The binder covered a largely helical surface of the regulatory protein TetR, where a nonpolar patch lies beside a loop and is bordered by charged side chains. The binder, a 73-residue miniprotein, met this surface with its second and third helices. All structures and binding outcomes described here were computed, and none came from an experiment.

Target sequence: MARVGVRLDANGRVAARERLLDATSALLGERDTLDISLNEIAARSGLNHGLVNYYFKGKEGLLLALLERDAARALNELEHLVGQDMPPLTKLELHIRGVINVYFRYPYINRLINVLQSGNADMARELARIFIAPLQKFQARIIDECRRAGDIGVVDPTLFYYTVIGACEFLFHSRNTLPHLSGPPEITSKLKEDYADHLVRFLLDGLKIRSEQPA

Starting binder: MKEIIESFKEQIEEIKKEKNIKKALEMLYKTAGEVAQLLESGKASEEDAEELRKLFKELIKIFDRLMGNSDNN

Modelled complex:
Amino acid sequence: MARVGVRLDANGRVAARERLLDATSALLGERDTLDISLNEIAARSGLNHGLVNYYFKGKEGLLLALLERDAARALNELEHLVGQDMPPLTKLELHIRGVINVYFRYPYINRLINVLQSGNADMARELARIFIAPLQKFQARIIDECRRAGDIGVVDPTLFYYTVIGACEFLFHSRNTLPHLSGPPEITSKLKEDYADHLVRFLLDGLKIRSEQPA
Amino acid sequence: MKEIIESFKEQIEEIKKEKNIKKALEMLYKTAGEVAQLLESGKASEEDAEELRKLFKELIKIFDRLMGNSDNN
Repeated sequence: MARVGVRLDANGRVAARERLLDATSALLGERDTLDISLNEIAARSGLNHGLVNYYFKGKEGLLLALLERDAARALNELEHLVGQDMPPLTKLELHIRGVINVYFRYPYINRLINVLQSGNADMARELARIFIAPLQKFQARIIDECRRAGDIGVVDPTLFYYTVIGACEFLFHSRNTLPHLSGPPEITSKLKEDYADHLVRFLLDGLKIRSEQPA
Repeated sequence: MKEIIESFKEQIEEIKKEKNIKKALEMLYKTAGEVAQLLESGKASEEDAEELRKLFKELIKIFDRLMGNSDNN
């Protein structure tokens, strides 16, 4: 039975497909660009670059497969949280913190999402299917729970999705400018935690009480 | 109520000792949910509620550490 996230060949070694994904992830983590070649991936993985075309039908397919793997891990974590028996506002807080930690853990992920959104219609459709739509669905469930509990007023789940993701991702988009500004020169665990504390407070306060009163 | 708070402190120490990140998160969600539910119930005195809020903040710090370091350690 195949294990989630790792496949082994008959000798107990990581399968060639996974080695290509791991090599790509390592290269993207080392660079500020998605401008990596199939030759660089092949050299890093120790595999023939023809295998990229075999498994993924080129670089775009490889990038999509990498996102699909990373998104599946993040979505499984979110699904687990959504299923917990806890106050809905607590789920929402942990969700927001989880999104920030996904960007911290996968430093290339917002660049990868941007490229796939800007790509051809097939790539944008697959991005929506594998990551964006499921993420919106789980978020909407938490928001609906909060509303039914009387914790928040009516909010459009789609607009909330853009607000949360935009707010959570912006710090990580700023990685290259931070050394040139006053304040922390890099995204440390402390900066990430301070950012999460700020956003949780700001977003949850914005959802409360004032939306319940008619103008 | 003091017995319940001491139980939460024990659970937090067990979460800190757990080396498997996925298992530690599962334990954390259970404890955090219970602390949050108790706070929402309104049954705790103001002194006990303040202690529960401190425990919840500690759980949040552990959550951030576990989620930020999800590599295999």

Each round mutated the working design, meaning the best binder so far, and was judged against it.

## Round 1: positions 29 and 60

Tyr29→His with Ile60→Val weakened predicted binding. His29 made hydrogen bonds to target Glu77 and His80 but lost the tyrosine's packing on Met86 and Leu94, while Val60 still rested against target Arg97. The polar bonds may not have repaid the lost nonpolar contact.

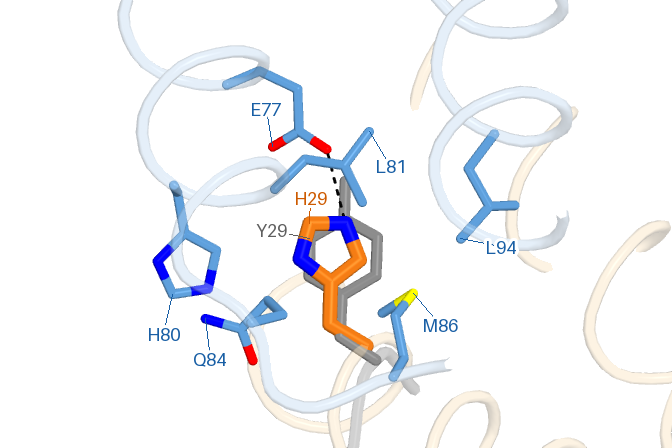
Tyr29→His, with the old side chain in gray, the new in orange and target residues, including Glu77, His80, Met86 and Leu94, in blue. Each close-up shows one of several predicted models, with close polar atoms joined by dashes; a bond that most other predictions lack is treated as absent in the text.

## Round 2: positions 37, 40 and 63

Gln37→Arg, Glu40→Phe and Phe63→Ile were expected to reduce affinity greatly. Arg37 formed a salt bridge with target Asp85, and Phe40 kept the contact with target Pro87. However, where Phe63 had covered target Leu94, Arg97 and Gly98, isoleucine only grazed Leu94, making the missing ring the likeliest cause.

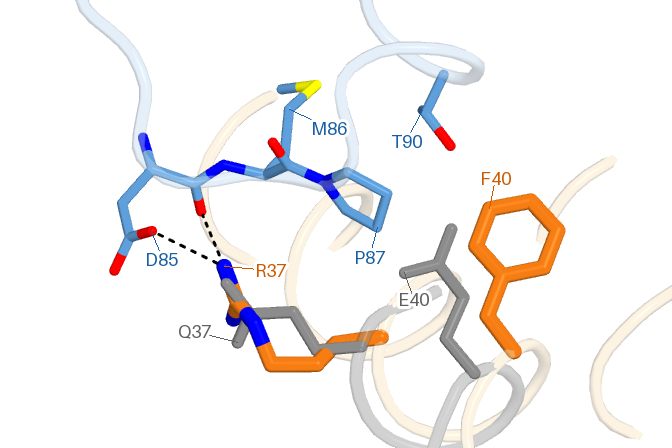
Gln37→Arg and Glu40→Phe beside target Asp85, Met86, Pro87 and Thr90.

## Round 3: positions 63 and 67

Phe63→Thr with Met67→Leu was far inferior by the score. The small threonine found no lasting contact, and residue 67 left target Asn101 and Arg105 for Glu77. The binder shifted, its Asp64 trading a salt bridge with target Arg97 for one with Lys192. The ring at 63 may have helped to seat the helix.

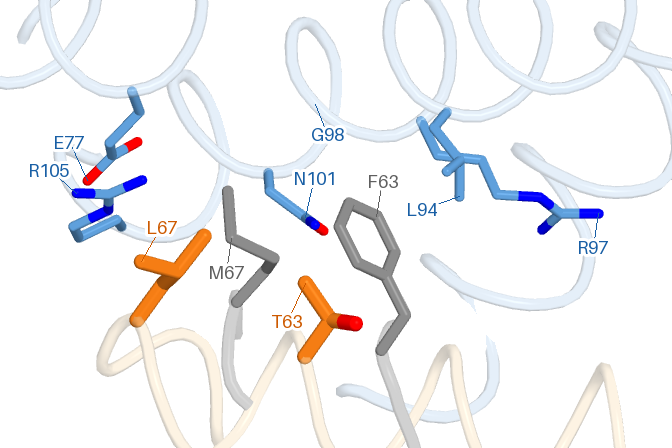
Phe63→Thr and Met67→Leu with target Glu77, Leu94, Arg97, Asn101 and Arg105.

## Round 4: positions 33 and 64

With Gly33→Asp and Asp64→Glu, predicted binding was much weaker. The variant could not be placed reliably, leaving only the old contacts as clues. Gly33 had skimmed the target loop from Asp85 to Pro87, where a side chain might not fit, and Asp64 had bonded to target Arg97 and Asn101.

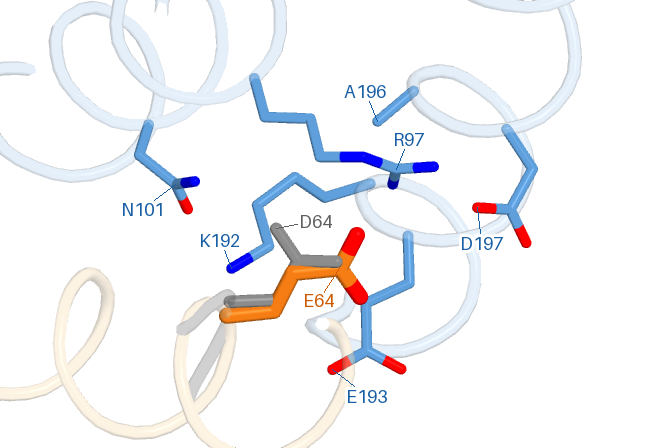
Asp64→Glu, with the variant overlaid on the earlier pose, near target Arg97, Asn101, Lys192 and Glu193.

## Round 5: positions 56 and 63

Phe56→Tyr and Phe63→Tyr strengthened predicted binding, and both entered the working design. Tyr56 stayed against target Thr90 and added packing and a hydrogen bond with Glu93. Tyr63 remained on target Leu94 and Arg97 and bonded to the Leu94 backbone. Each hydroxyl apparently added a polar partner while preserving aromatic packing, although their contributions were not separated.

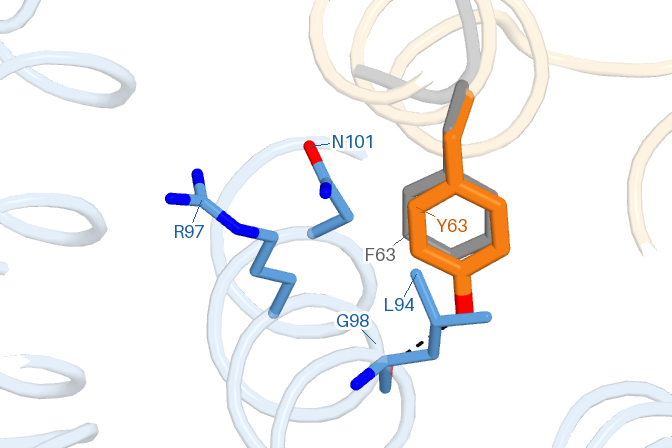
Phe63→Tyr against target Leu94, Arg97, Gly98 and Asn101.

## Round 6: positions 26, 63 and 68

Glu26→Asp, Tyr63→Ile and Gly68→Ala gave a design far inferior by the score. Asp26 hydrogen-bonded to target His80 and Gln84, and Ala68 brushed target Arg105, but Ile63 kept none of the tyrosine's contacts. The binder moved and lost its salt bridge to target Arg97, again suggesting a need for the ring.

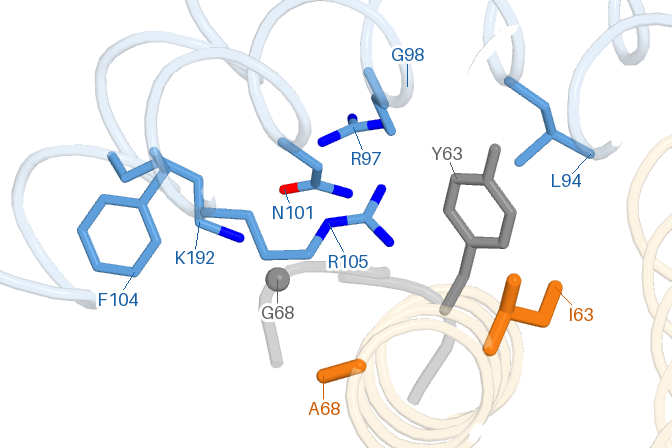
Tyr63→Ile and Gly68→Ala with target Leu94, Arg97, Phe104 and Arg105.

## Round 7: positions 26, 61 and 70

Glu26→Met, Lys61→Arg and Ser70→Ile were expected to enhance affinity and were carried forward. Unlike the lysine, Arg61 formed a salt bridge with target Asp197, despite the like charge of target Arg97 nearby. Ile70 packed against target Glu77 and Arg105, where serine had only brushed the latter, and binder Asp71 gained bonds to target Arg73 and Tyr106. Met26 scarcely met target His80, so the benefit probably arose along the third helix.

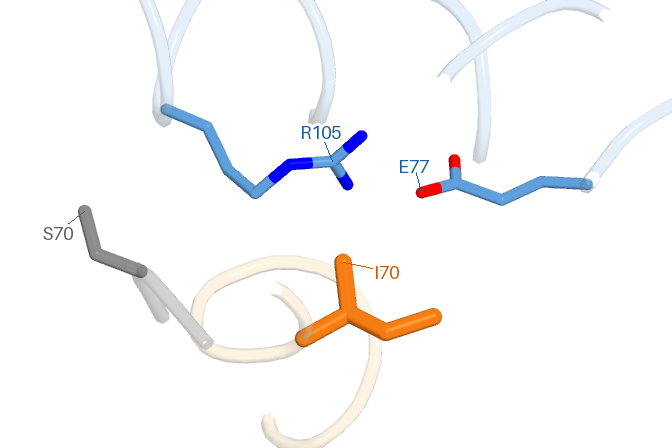
Ser70→Ile, with the old binder overlaid on the new pose, beside target Glu77 and Arg105.

## Round 8: positions 40 and 64

Glu40→Lys with Asp64→Pro made predicted binding much weaker. Lys40 paired with target Asp151, but Pro64 gave up the salt bridge to target Arg97, and binder Tyr63 lost its hydrogen bond. Proline lacks the backbone hydrogen that a helix uses, so it may also have distorted this segment.

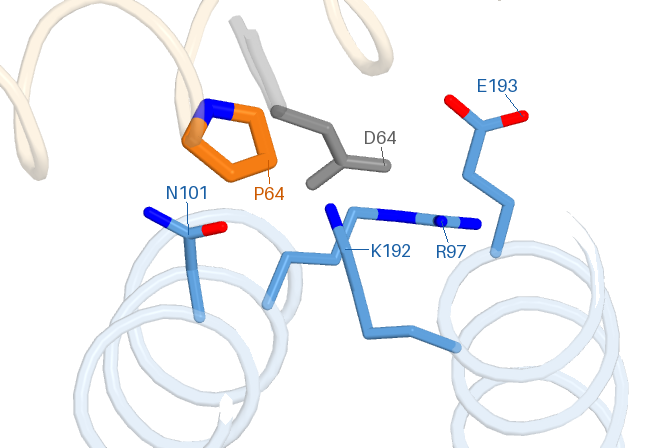
Asp64→Pro among target Arg97, Asn101, Lys192 and Glu193.

## Round 9: positions 26 and 40

Met26→Ile and Glu40→Gln left predicted binding essentially unchanged and were not kept. Ile26 sat more firmly on target His80, while Gln40 loosened the contact with target Pro87. Either these positions mattered little or the effects cancelled.

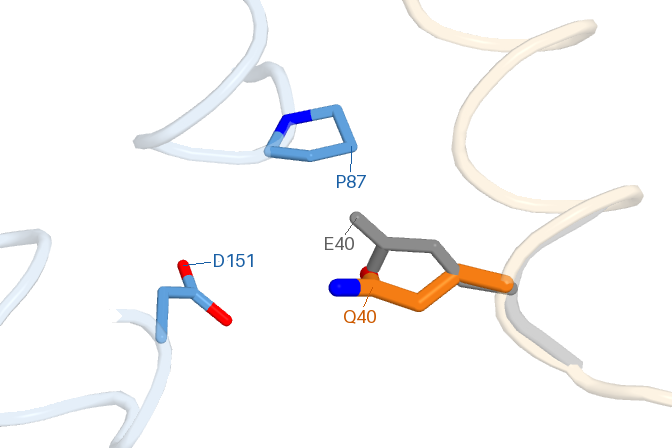
Glu40→Gln near target Pro87 and Asp151.

## Round 10: positions 33, 60 and 63

Gly33→Pro, Ile60→Val and Tyr63→Ile were expected to reduce affinity sharply. No dependable model of the complex emerged. A proline within the second helix and the removal of the ring from target Leu94 and Arg97 were both plausible causes.

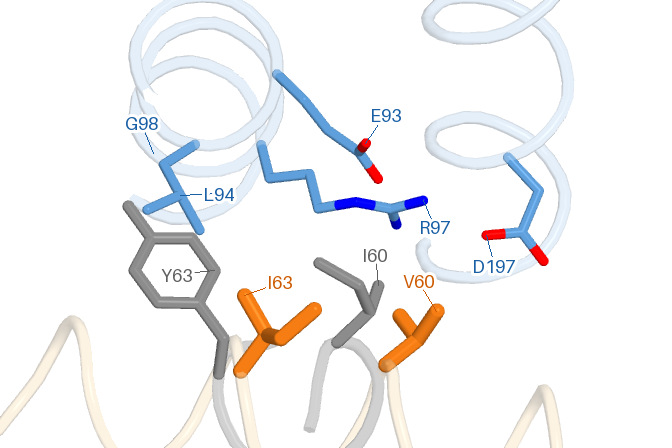
Tyr63→Ile and Ile60→Val with target Glu93, Leu94, Arg97 and Gly98.

## Round 11: positions 36, 61 and 68

Ala36→Leu, Arg61→Lys and Gly68→Ile proved far inferior by the score. Residue 36 moved from target Pro87 to Thr90, and Ile68 reached target Phe104. Meanwhile, Lys61 lost the salt bridge to target Asp197, binder Asp64 lost that to target Arg97, and binder Tyr56 left Thr90. The added bulk may have displaced more useful contacts.

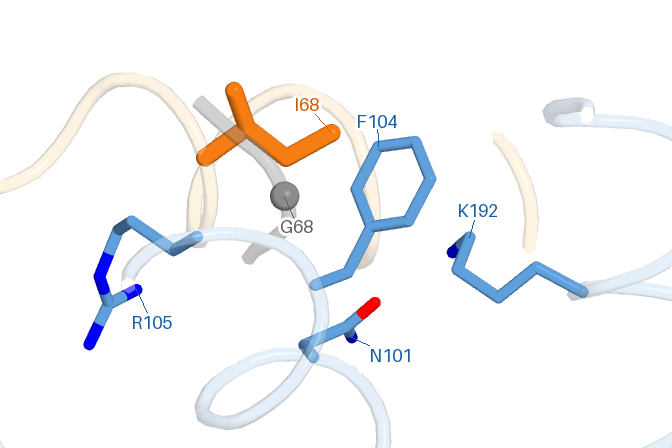
Gly68→Ile beside target Asn101, Phe104, Arg105 and Lys192.

## Round 12: positions 29 and 33

After Tyr29→Gln and Gly33→Val, predicted binding was far weaker, and the binder's placement was uncertain. Glutamine removed a ring that had lain across target Leu81, Met86 and Leu94, while valine may have crowded target Met86 and Pro87.

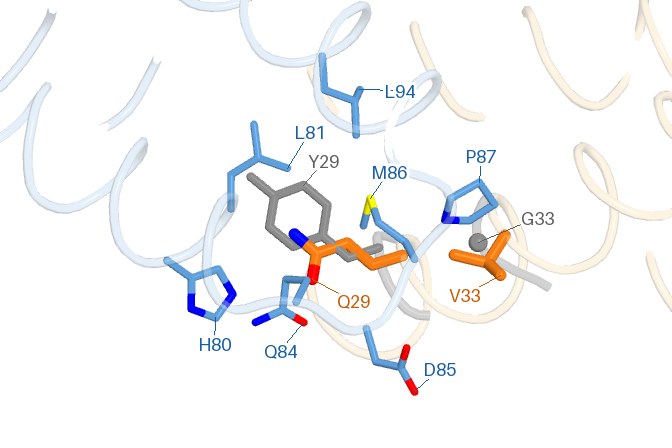
Tyr29→Gln and Gly33→Val with target Leu81, Met86, Pro87 and Leu94.

## Round 13: positions 32 and 68

Ala32→Leu with Gly68→Ala was superior by the score and became the working design. Ala32 had made no stable contact, whereas leucine reached target Thr90 and Leu94. Residue 68 exchanged a backbone hydrogen bond to target Asn101 for packing on Phe104, and binder Tyr56 gained a hydrogen bond to Thr90. Fuller nonpolar packing probably helped. The result also suggested that Ala68 had not been the main liability in round 6.

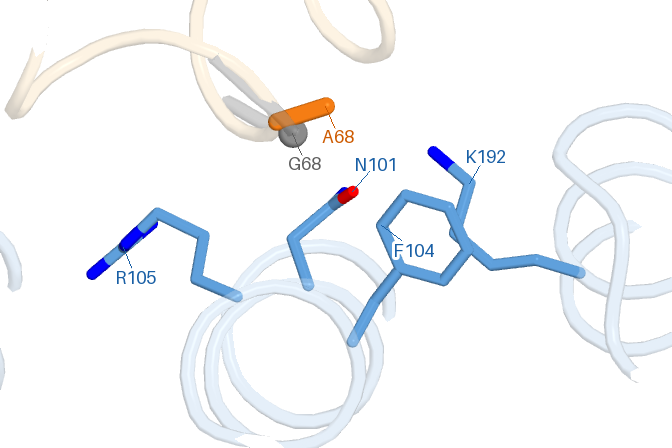
Gly68→Ala beside target Asn101, Phe104, Arg105 and Lys192.

## Round 14: positions 64 and 72

Asp64→Ser and Asn72→Thr were expected to reduce affinity. Ser64 hydrogen-bonded to target Asn101 and Glu193 but had no charge to pair with Arg97, and binder Met67 and Ala68 lost contacts. Residue 72 made no steady contact in either form, which pointed to position 64.

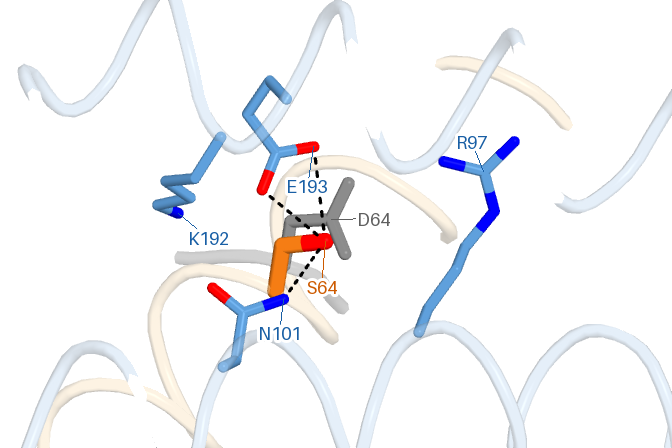
Asp64→Ser among target Arg97, Asn101, Lys192 and Glu193.

## Round 15: positions 60 and 71

Ile60→Asp with Asp71→Ser greatly weakened predicted binding and yielded no trustworthy pose. Ile60 had leaned on target Arg97, and Asp71 had formed salt bridges with target Arg73 and Arg105 and a hydrogen bond to Tyr106. Losing either the nonpolar contact or that charged network could have been responsible.

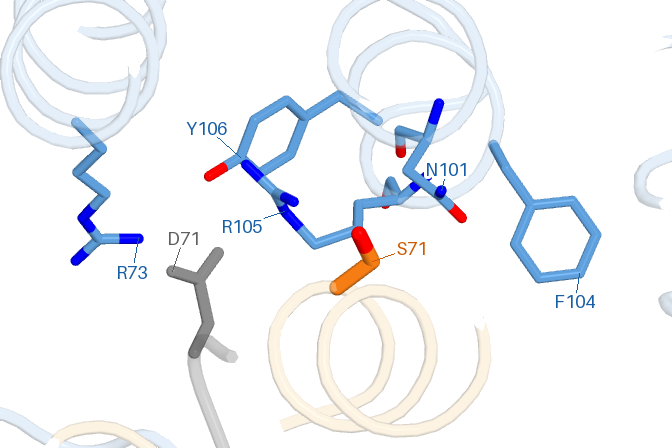
Asp71→Ser, with the variant overlaid on the earlier pose, near target Arg73, Arg105 and Tyr106.

## Round 16: positions 29 and 64

Tyr29→Val and Asp64→Tyr were far inferior by the score. Val29 no longer reached target Leu81 or Leu94, and Tyr64 lay against target Arg97 without a salt bridge. The binder shifted, and its Arg61 parted from target Asp197. Both mutations may have contributed.

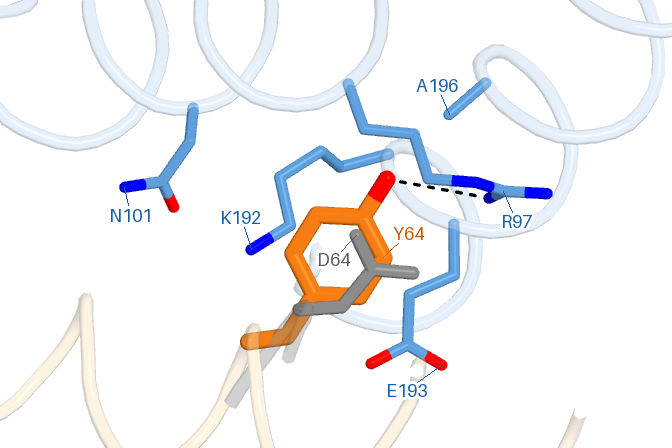
Asp64→Tyr among target Arg97, Asn101, Lys192 and Glu193.

## The final design and the target's preferences

The best design came from round 13 and carried Glu26→Met, Ala32→Leu, Phe56→Tyr, Lys61→Arg, Phe63→Tyr, Gly68→Ala and Ser70→Ile. Its predicted binding was far stronger than that of the starting binder, and its interface was modelled with confidence.

Final binder: MKEIIESFKEQIEEIKKEKNIKKALMMLYKTLGEVAQLLESGKASEEDAEELRKLYKELIRIYDRLMANIDNN

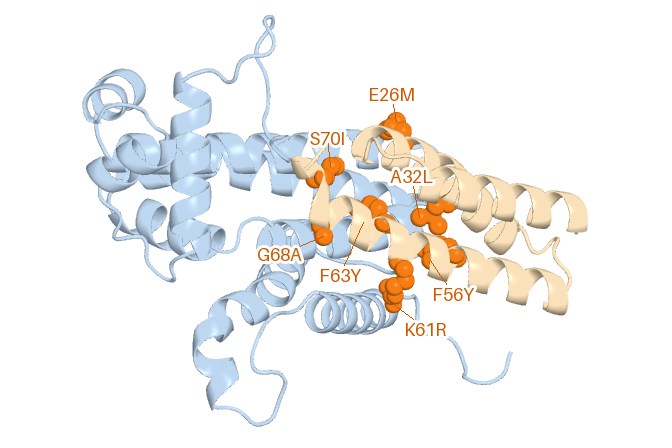
The final complex, with the target in pale blue, the binder in pale orange and side chains that differ from the start as orange spheres.

The predictions favor a core of binder Tyr29, Leu32, Tyr56 and Tyr63 over target Leu81, Met86, Thr90 and Leu94, with hydrogen bonds from the tyrosines at 56 and 63. Beside it they favor matched charges: binder Arg61 with target Asp197, binder Asp64 with target Arg97, and binder Asp71 with target Arg73 and Arg105. Nonpolar Ile60, Met67, Ala68 and Ile70 extend the packing along the binder's third helix.

They disfavor removing the rings at binder positions 29 and 63, replacing Asp64, enlarging Gly33 against the target loop, or putting proline in either contact helix. New polar bonds elsewhere did not rescue variants that lost those rings or Asp64. Because mutations were always tested in groups, each single-residue preference remains an inference.